Mutational analysis of a minibinder against a bacterial DUF4258 domain-containing protein

A phenylalanine on one strand of the target, a bacterial DUF4258 domain-containing protein, meets both helices of a 72-residue minibinder. All structures and binding outcomes described here come from computation, not from measurement.

Target sequence: MNNSEKDSILFEIITPLGFVVRTTVGYWNIISTVKHPIMQNRLEDVMQTLMSPDEIRVSKNDEKVFLFYRADGNKRWVCAVSKKLEIDGFLITAYRTSAIKEGILLWQK

Starting binder sequence: MKKKKKKLSKKGKLKAIKKLKKQMKEDFPSMIKTFIEESGDPVSESIVKKFAKLASRYLKKRLRRLIKKVLQ

Folding the sequences together gives this model.
Amino acid sequence: MNNSEKDSILFEIITPLGFVVRTTVGYWNIISTVKHPIMQNRLEDVMQTLMSPDEIRVSKNDEKVFLFYRADGNKRWVCAVSKKLEIDGFLITAYRTSAIKEGILLWQK
Amino acid sequence: MKKKKKKLSKKGKLKAIKKLKKQMKEDFPSMIKTFIEESGDPVSESIVKKFAKLASRYLKKRLRRLIKKVLQ
Repeated sequence: MNNSEKDSILFEIITPLGFVVRTTVGYWNIISTVKHPIMQNRLEDVMQTLMSPDEIRVSKNDEKVFLFYRADGNKRWVCAVSKKLEIDGFLITAYRTSAIKEGILLWQK
Repeated sequence: MKKKKKKLSKKGKLKAIKKLKKQMKEDFPSMIKTFIEESGDPVSESIVKKFAKLASRYLKKRLRRLIKKVLQ
């Protein structure tokens, strides 16, 4: 896969916070095949988590980092982590978890 | 009286570009730190380097577009 393909926008999702979150083909490949292989077939789950989360938290370490959580079975969640860059956001990572991390609750369904 | 400016002066444009470059310099390290630390799983140096290359290209392309709009 060449740089042009890797850098192609894979999705653009408007979140309940009113800003768009994006990722690229190459970047999603890193998340879903190397960092968190369990996410390999869960792109739609990540998009739904950004679009229609159950809650959103702000990172204690960076006020521009948002953690989007959506329930995924009993006591399990998909978390999508995004960095807000000025007016839009970029997906940093996504994973499945059994616990919602500490953070400042910003938004709840 | 002449039409009120809706556009930045040359000095204003240069200041806006400097601010955009500063924001990118702050955003990149923050993205790397977040990529490493979120989820709790160990991340190899090789994977961090791959992420850094992709993030850097994304931020550079984004910065170029924003600078172009300021200079317009």

This residue, target F90, touches binder M31 in helix 1 and binder Y58 in helix 2. Each round mutates the reference, the best binder so far, which is initially the starting design. Mutated residues always belong to the binder, and the residues they contact to the target.

Round 1. The mutations are F to Y at position 35 (helix 1) and F to V at position 51 (helix 2). F35 lies against target I30, K35 and I92, and F51 against Y27. The pair is computed to be strongly unfavorable. No reliable pose emerges, so contacts cannot explain the loss.

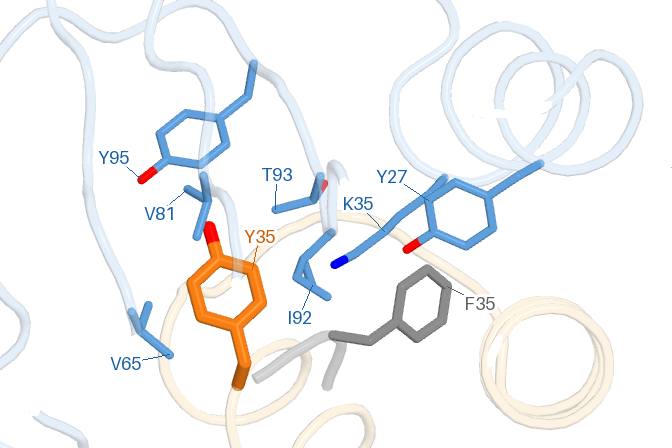
F (gray) to Y (orange) at position 35, overlaid on the reference pose, with target residues including K35, I92 and Y95 in blue. Each close-up shows one of several predicted models, with close polar atoms joined by dashes; the text follows the consensus of the predictions, so the two can differ.

Round 2. D to A at position 27 (helix 1) accompanies K to L at 50 and R to N at 57 (helix 2). D27 touches target L85, K50 grazes I30, and R57 contacts N3 and pairs with D7. The modelled interface deteriorates sharply. L50 rests on I30, but N57 and binder K61 make no salt bridges to D7, suggesting a cost in charge pairing.

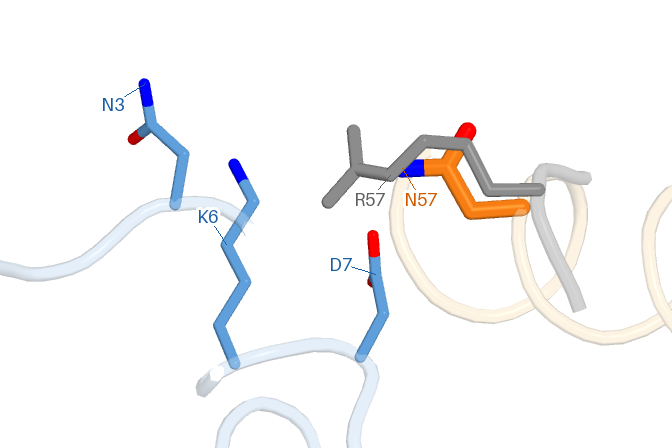
R to N at position 57, beside target N3, K6 and D7.

Round 3. Helix 1 receives M to A at position 31, T to W at 34 and F to M at 35. All three original residues touch target I92, and M31 also covers K83, L85 and F90. These mutations are expected to reduce affinity greatly. The binder's placement becomes uncertain, perhaps because the surface facing I92 is extensively reshaped.

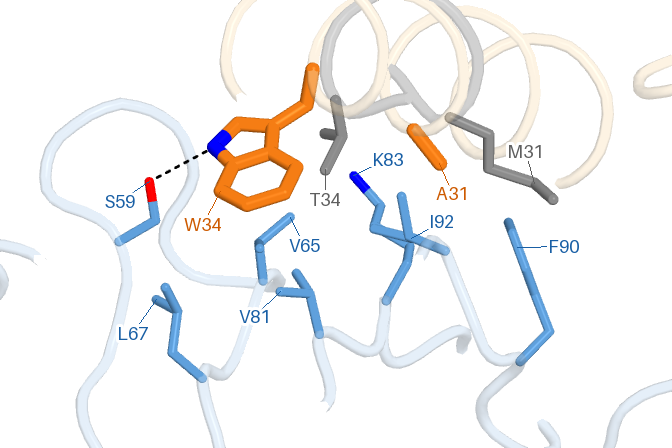
T to W at position 34 and M to A at 31, near target V65, F90 and I92.

Round 4. L to R at position 20 (helix 1) joins E to N at 38, in the loop between the helices. L20 brushes target E86, while E38 touches V81 and pairs with K101. The result is computed to be unfavorable. R20 gains a salt bridge to E86 and N38 keeps V81, but the K101 bridge goes and binder M31 leaves I92, possibly loosening the hydrophobic packing.

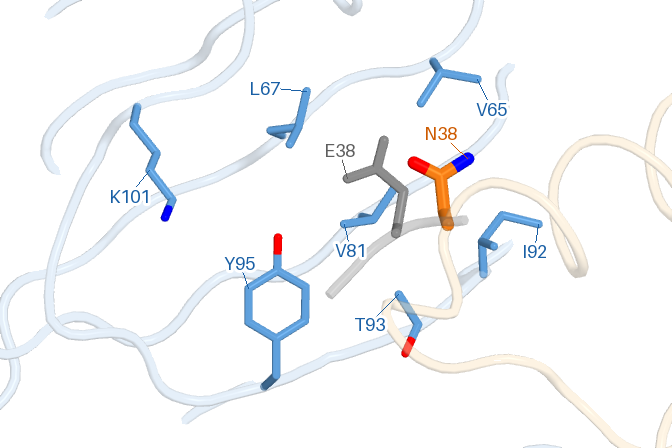
E to N at position 38, near target V81 and K101.

Round 5. Helix 1 takes T to W at position 34 and E to H at 37. T34 sits against target V65 and I92, and E37 skims N61 and K101. A large reduction in affinity is expected. There is no dependable pose; tryptophan may be too bulky here, although it is not tested alone.

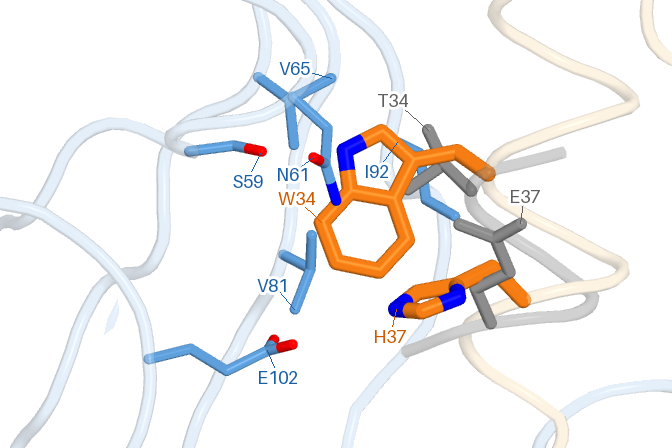
T to W at position 34 and E to H at 37, near target N61, V65 and I92.

Round 6. S to P at position 30 (helix 1) comes with R to K at 57 and L to I at 59 (helix 2). S30 hydrogen-bonds to target D62 and K83, R57 pairs with D7, and L59 grazes L85. The modelled interface deteriorates severely, leaving no trustworthy placement. Proline removes the hydroxyl and could distort the helix.

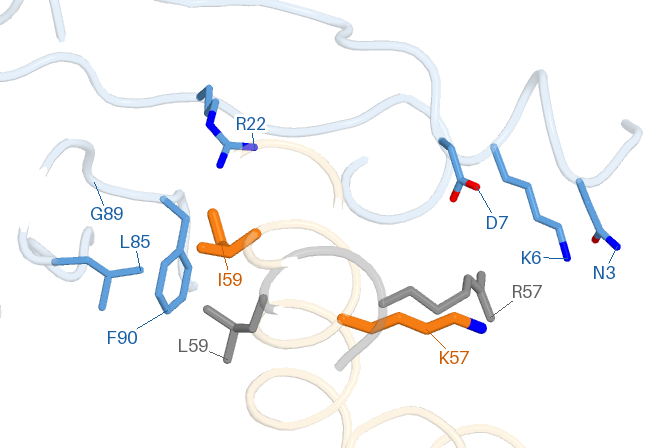
R to K at position 57 and L to I at 59, near target D7 and L85.

Round 7. This round combines L to F at positions 20 and 59 with E to S at 38. The leucines lightly touch target E86 and L85, respectively, and E38 contacts V81 and K101. The combination is expected to reduce affinity. F20 reaches I9, R22, L85, D88 and F90, and S38 hydrogen-bonds to E102. However, the binder shifts, separating its I47 from V34 and its R57 from D7, which may outweigh those gains.

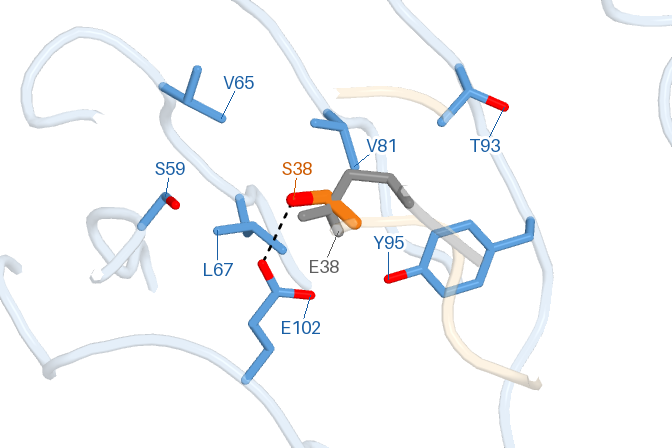
E to S at position 38, near target V81 and E102.

Round 8. The mutations are E to F at position 38, D to E at 41 (also in the loop) and F to A at 51. E38 meets target V81 and K101, D41 brushes H36, and F51 rests on Y27. Together they are computed to be highly unfavorable. Without a reliable pose, the cause is unresolved.

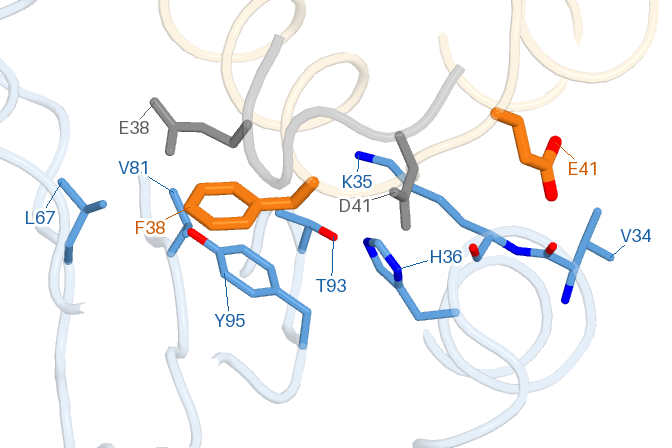
E to F at position 38 and D to E at 41, overlaid on the reference pose near target H36, V81 and Y95.

Round 9. F to Q at position 35 accompanies L to I at 54 and K to R at 61 (both helix 2). F35 touches target I30, K35 and I92, L54 touches G26 and I30, and K61 pairs with D7. The modelled interface deteriorates markedly. In a shifted pose, Q35 contacts V65 and I92 but loses I30 and K35, and binder M31 leaves F90. A polar amide may be a poor substitute for the ring.

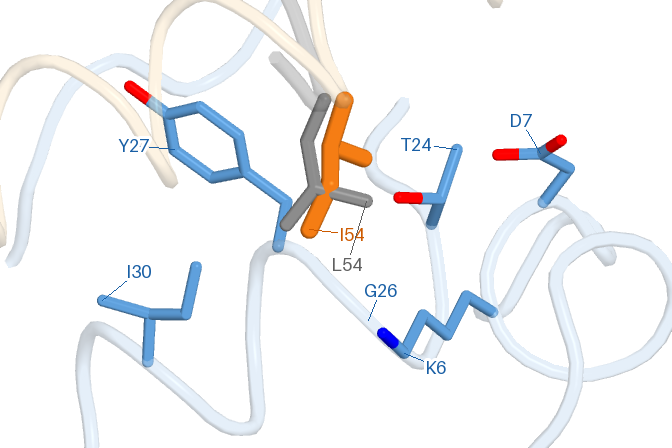
L to I at position 54, near target G26, Y27 and I30.

Round 10. T to A at position 34 joins E to H at 38 and I to T at 47 (helix 2). T34 contacts target V65 and I92, E38 contacts V81 and K101, and I47 contacts V34. Predicted affinity is essentially unchanged, and the reference stays. A34 keeps only I92 and T47 makes glancing contacts, while H38 hydrogen-bonds to S59 and covers V65 and V81. Gains and losses may cancel.

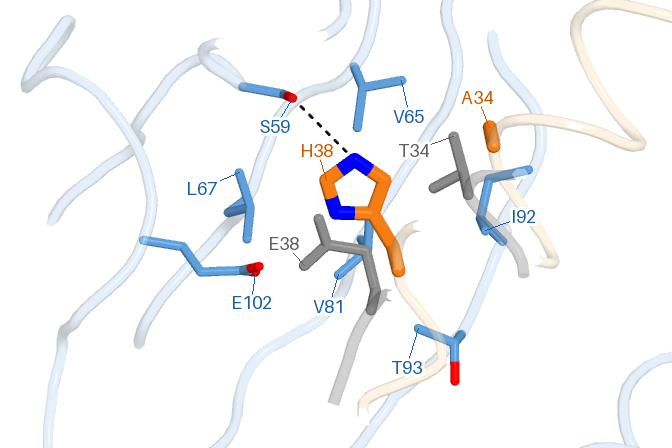
E to H at position 38 and T to A at 34, near target S59, V65, V81 and I92.

Round 11. S to T at loop position 39 is paired with I to R at 47. S39 hydrogen-bonds to target H36 and touches Y95, and I47 lies against V34. The pair is expected to reduce affinity substantially. No pose is dependable; crowding in the loop or a charge facing valine could be responsible.

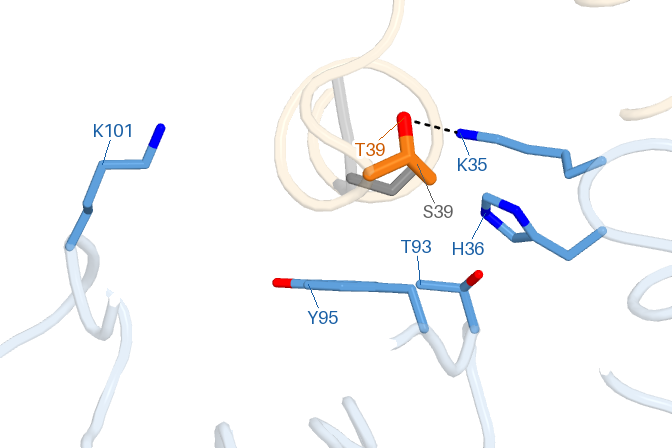
S to T at position 39, near target H36 and Y95.

Round 12. The mutations are E to F at position 38, which contacts target V81 and K101, and F to A at 51, which contacts Y27. The modelled interface improves, and this design becomes the reference. F38 lies against L67, V81, Y95 and E102, while A51 scarcely reaches Y27. The new ring plausibly fills a largely nonpolar patch better than glutamate. Round 8 differs only by D to E at 41, which implicates that mutation in the earlier loss.

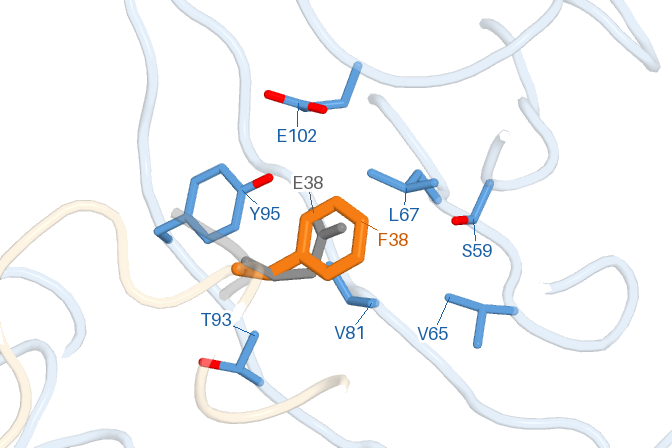
E to F at position 38, near target L67, V81, Y95 and E102.

Round 13. Helix 2 receives I to E at position 47, L to A at 54 and K to R at 61. I47 touches target V34, L54 spans G26, Y27 and I30, and K61 pairs with D7. This set is computed to be strongly unfavorable. E47 still meets V34, R61 trades the salt bridge for a hydrogen bond to the D7 backbone, and A54 retains only Y27. Lost hydrophobic coverage of the target helix is a likely contributor.

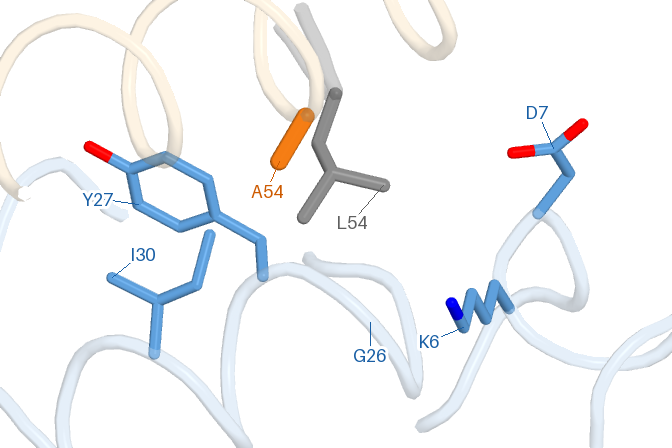
L to A at position 54, near target G26, Y27 and I30.

Round 14. M to F at position 1 (the N terminus) accompanies G to P at loop position 40 and K to R at 61. Of these, only K61 has a steady contact, its salt bridge to target D7. The mutations are expected to enhance affinity, and all enter the reference. P40 rests on H36 and Y95, R61 touches D7 without the bridge, and F1 stays free. Proline may add packing and stiffen the loop, although its effect is not isolated.

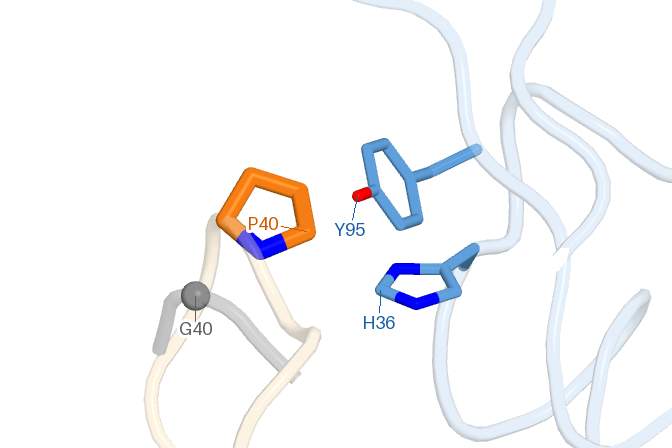
G to P at position 40, beside target H36 and Y95.

Round 15. K to E at position 3, near the N terminus, joins T to A at 34. K3 has no steady partner, and T34 touches target V65 and I92. The modelled interface holds roughly level, so neither mutation is kept. E3 remains free and A34 retains V65, suggesting that a small residue suffices at 34.

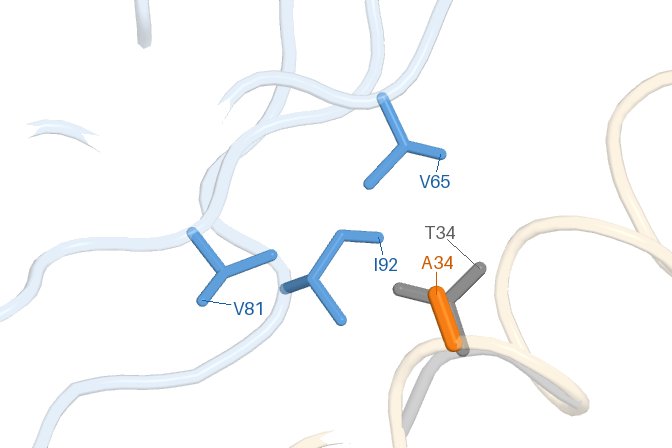
T to A at position 34, near target V65, V81 and I92.

Round 16. The mutations are S to E at position 30, T to N at 34 and R to H at 57. S30 hydrogen-bonds to target D62 and K83, T34 touches V65 and I92, and R57 pairs with D7. Affinity is expected to fall steeply. E30 loses those hydrogen bonds and approaches the like-charged D62, N34 keeps only I92, and H57 hardly reaches D7. Repulsion and lost pairing probably both contribute.

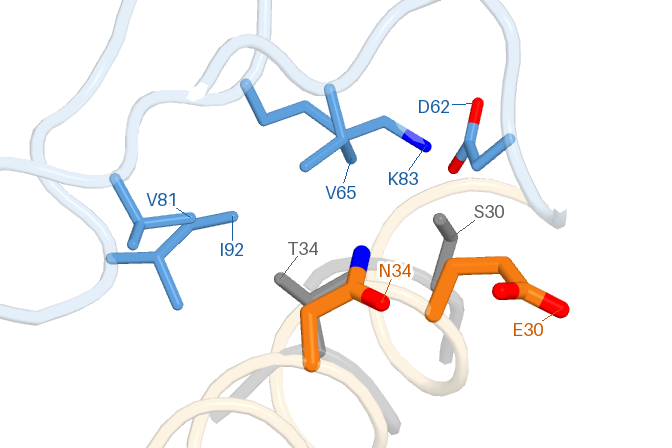
T to N at position 34 and S to E at 30, near target D62, K83 and I92.

Round 17. A to L at position 16 (helix 1) accompanies R to H at 62 (helix 2). A16 lacks a steady contact, whereas R62 pairs with target D88 and hydrogen-bonds to the L85 backbone. The change is computed to be unfavorable. L16 stays free, and H62 hydrogen-bonds to D7 instead, presumably lacking the reach and charge to engage D88.

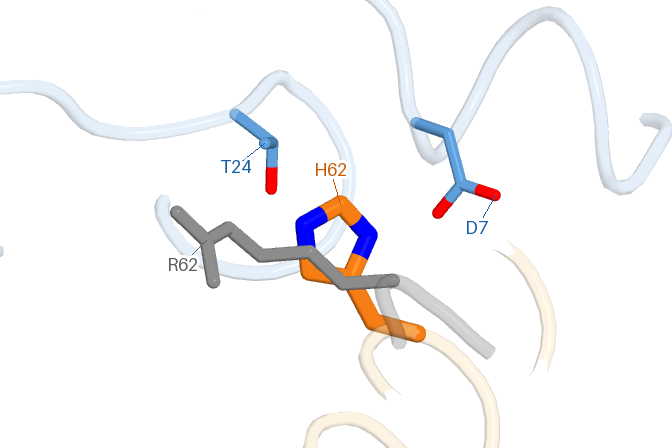
R to H at position 62, with the reference binder overlaid on the new pose near target D7 and T24.

The best design overall is that of round 14. It carries M to F at position 1, E to F at 38, G to P at 40, F to A at 51 and K to R at 61, and its interface is predicted with confidence.

Final binder sequence: FKKKKKKLSKKGKLKAIKKLKKQMKEDFPSMIKTFIEFSPDPVSESIVKKAAKLASRYLKRRLRRLIKKVLQ

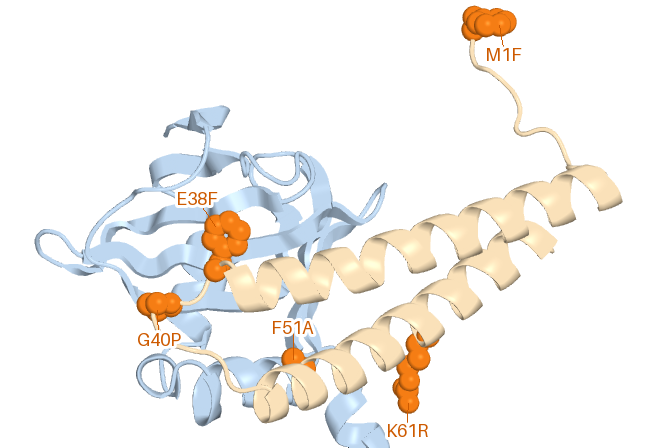
The final complex, with the target pale blue, the binder pale orange and side chains that differ from the start as orange spheres.

For this target, the predictions favor a hydrophobic center with polar anchors, though the evidence comes from combined mutations. On the binder, this means M31 against target F90 and I92, F35 beside target K35, an aromatic residue at 38 facing target L67, V81 and Y95, and proline at 40 against target H36. Binder I47 and L54 supply aliphatic cover for the target helix, while position 51 can be small. The favored anchors are binder S30, facing target D62 and K83, and binder R57 and R62, facing target D7 and D88 respectively. Position 34 accepts threonine or alanine. The predictions disfavor designs with tryptophan at 34, proline or glutamate at 30, glutamate at 41, a charge at 47, or any of the tested replacements for binder F35.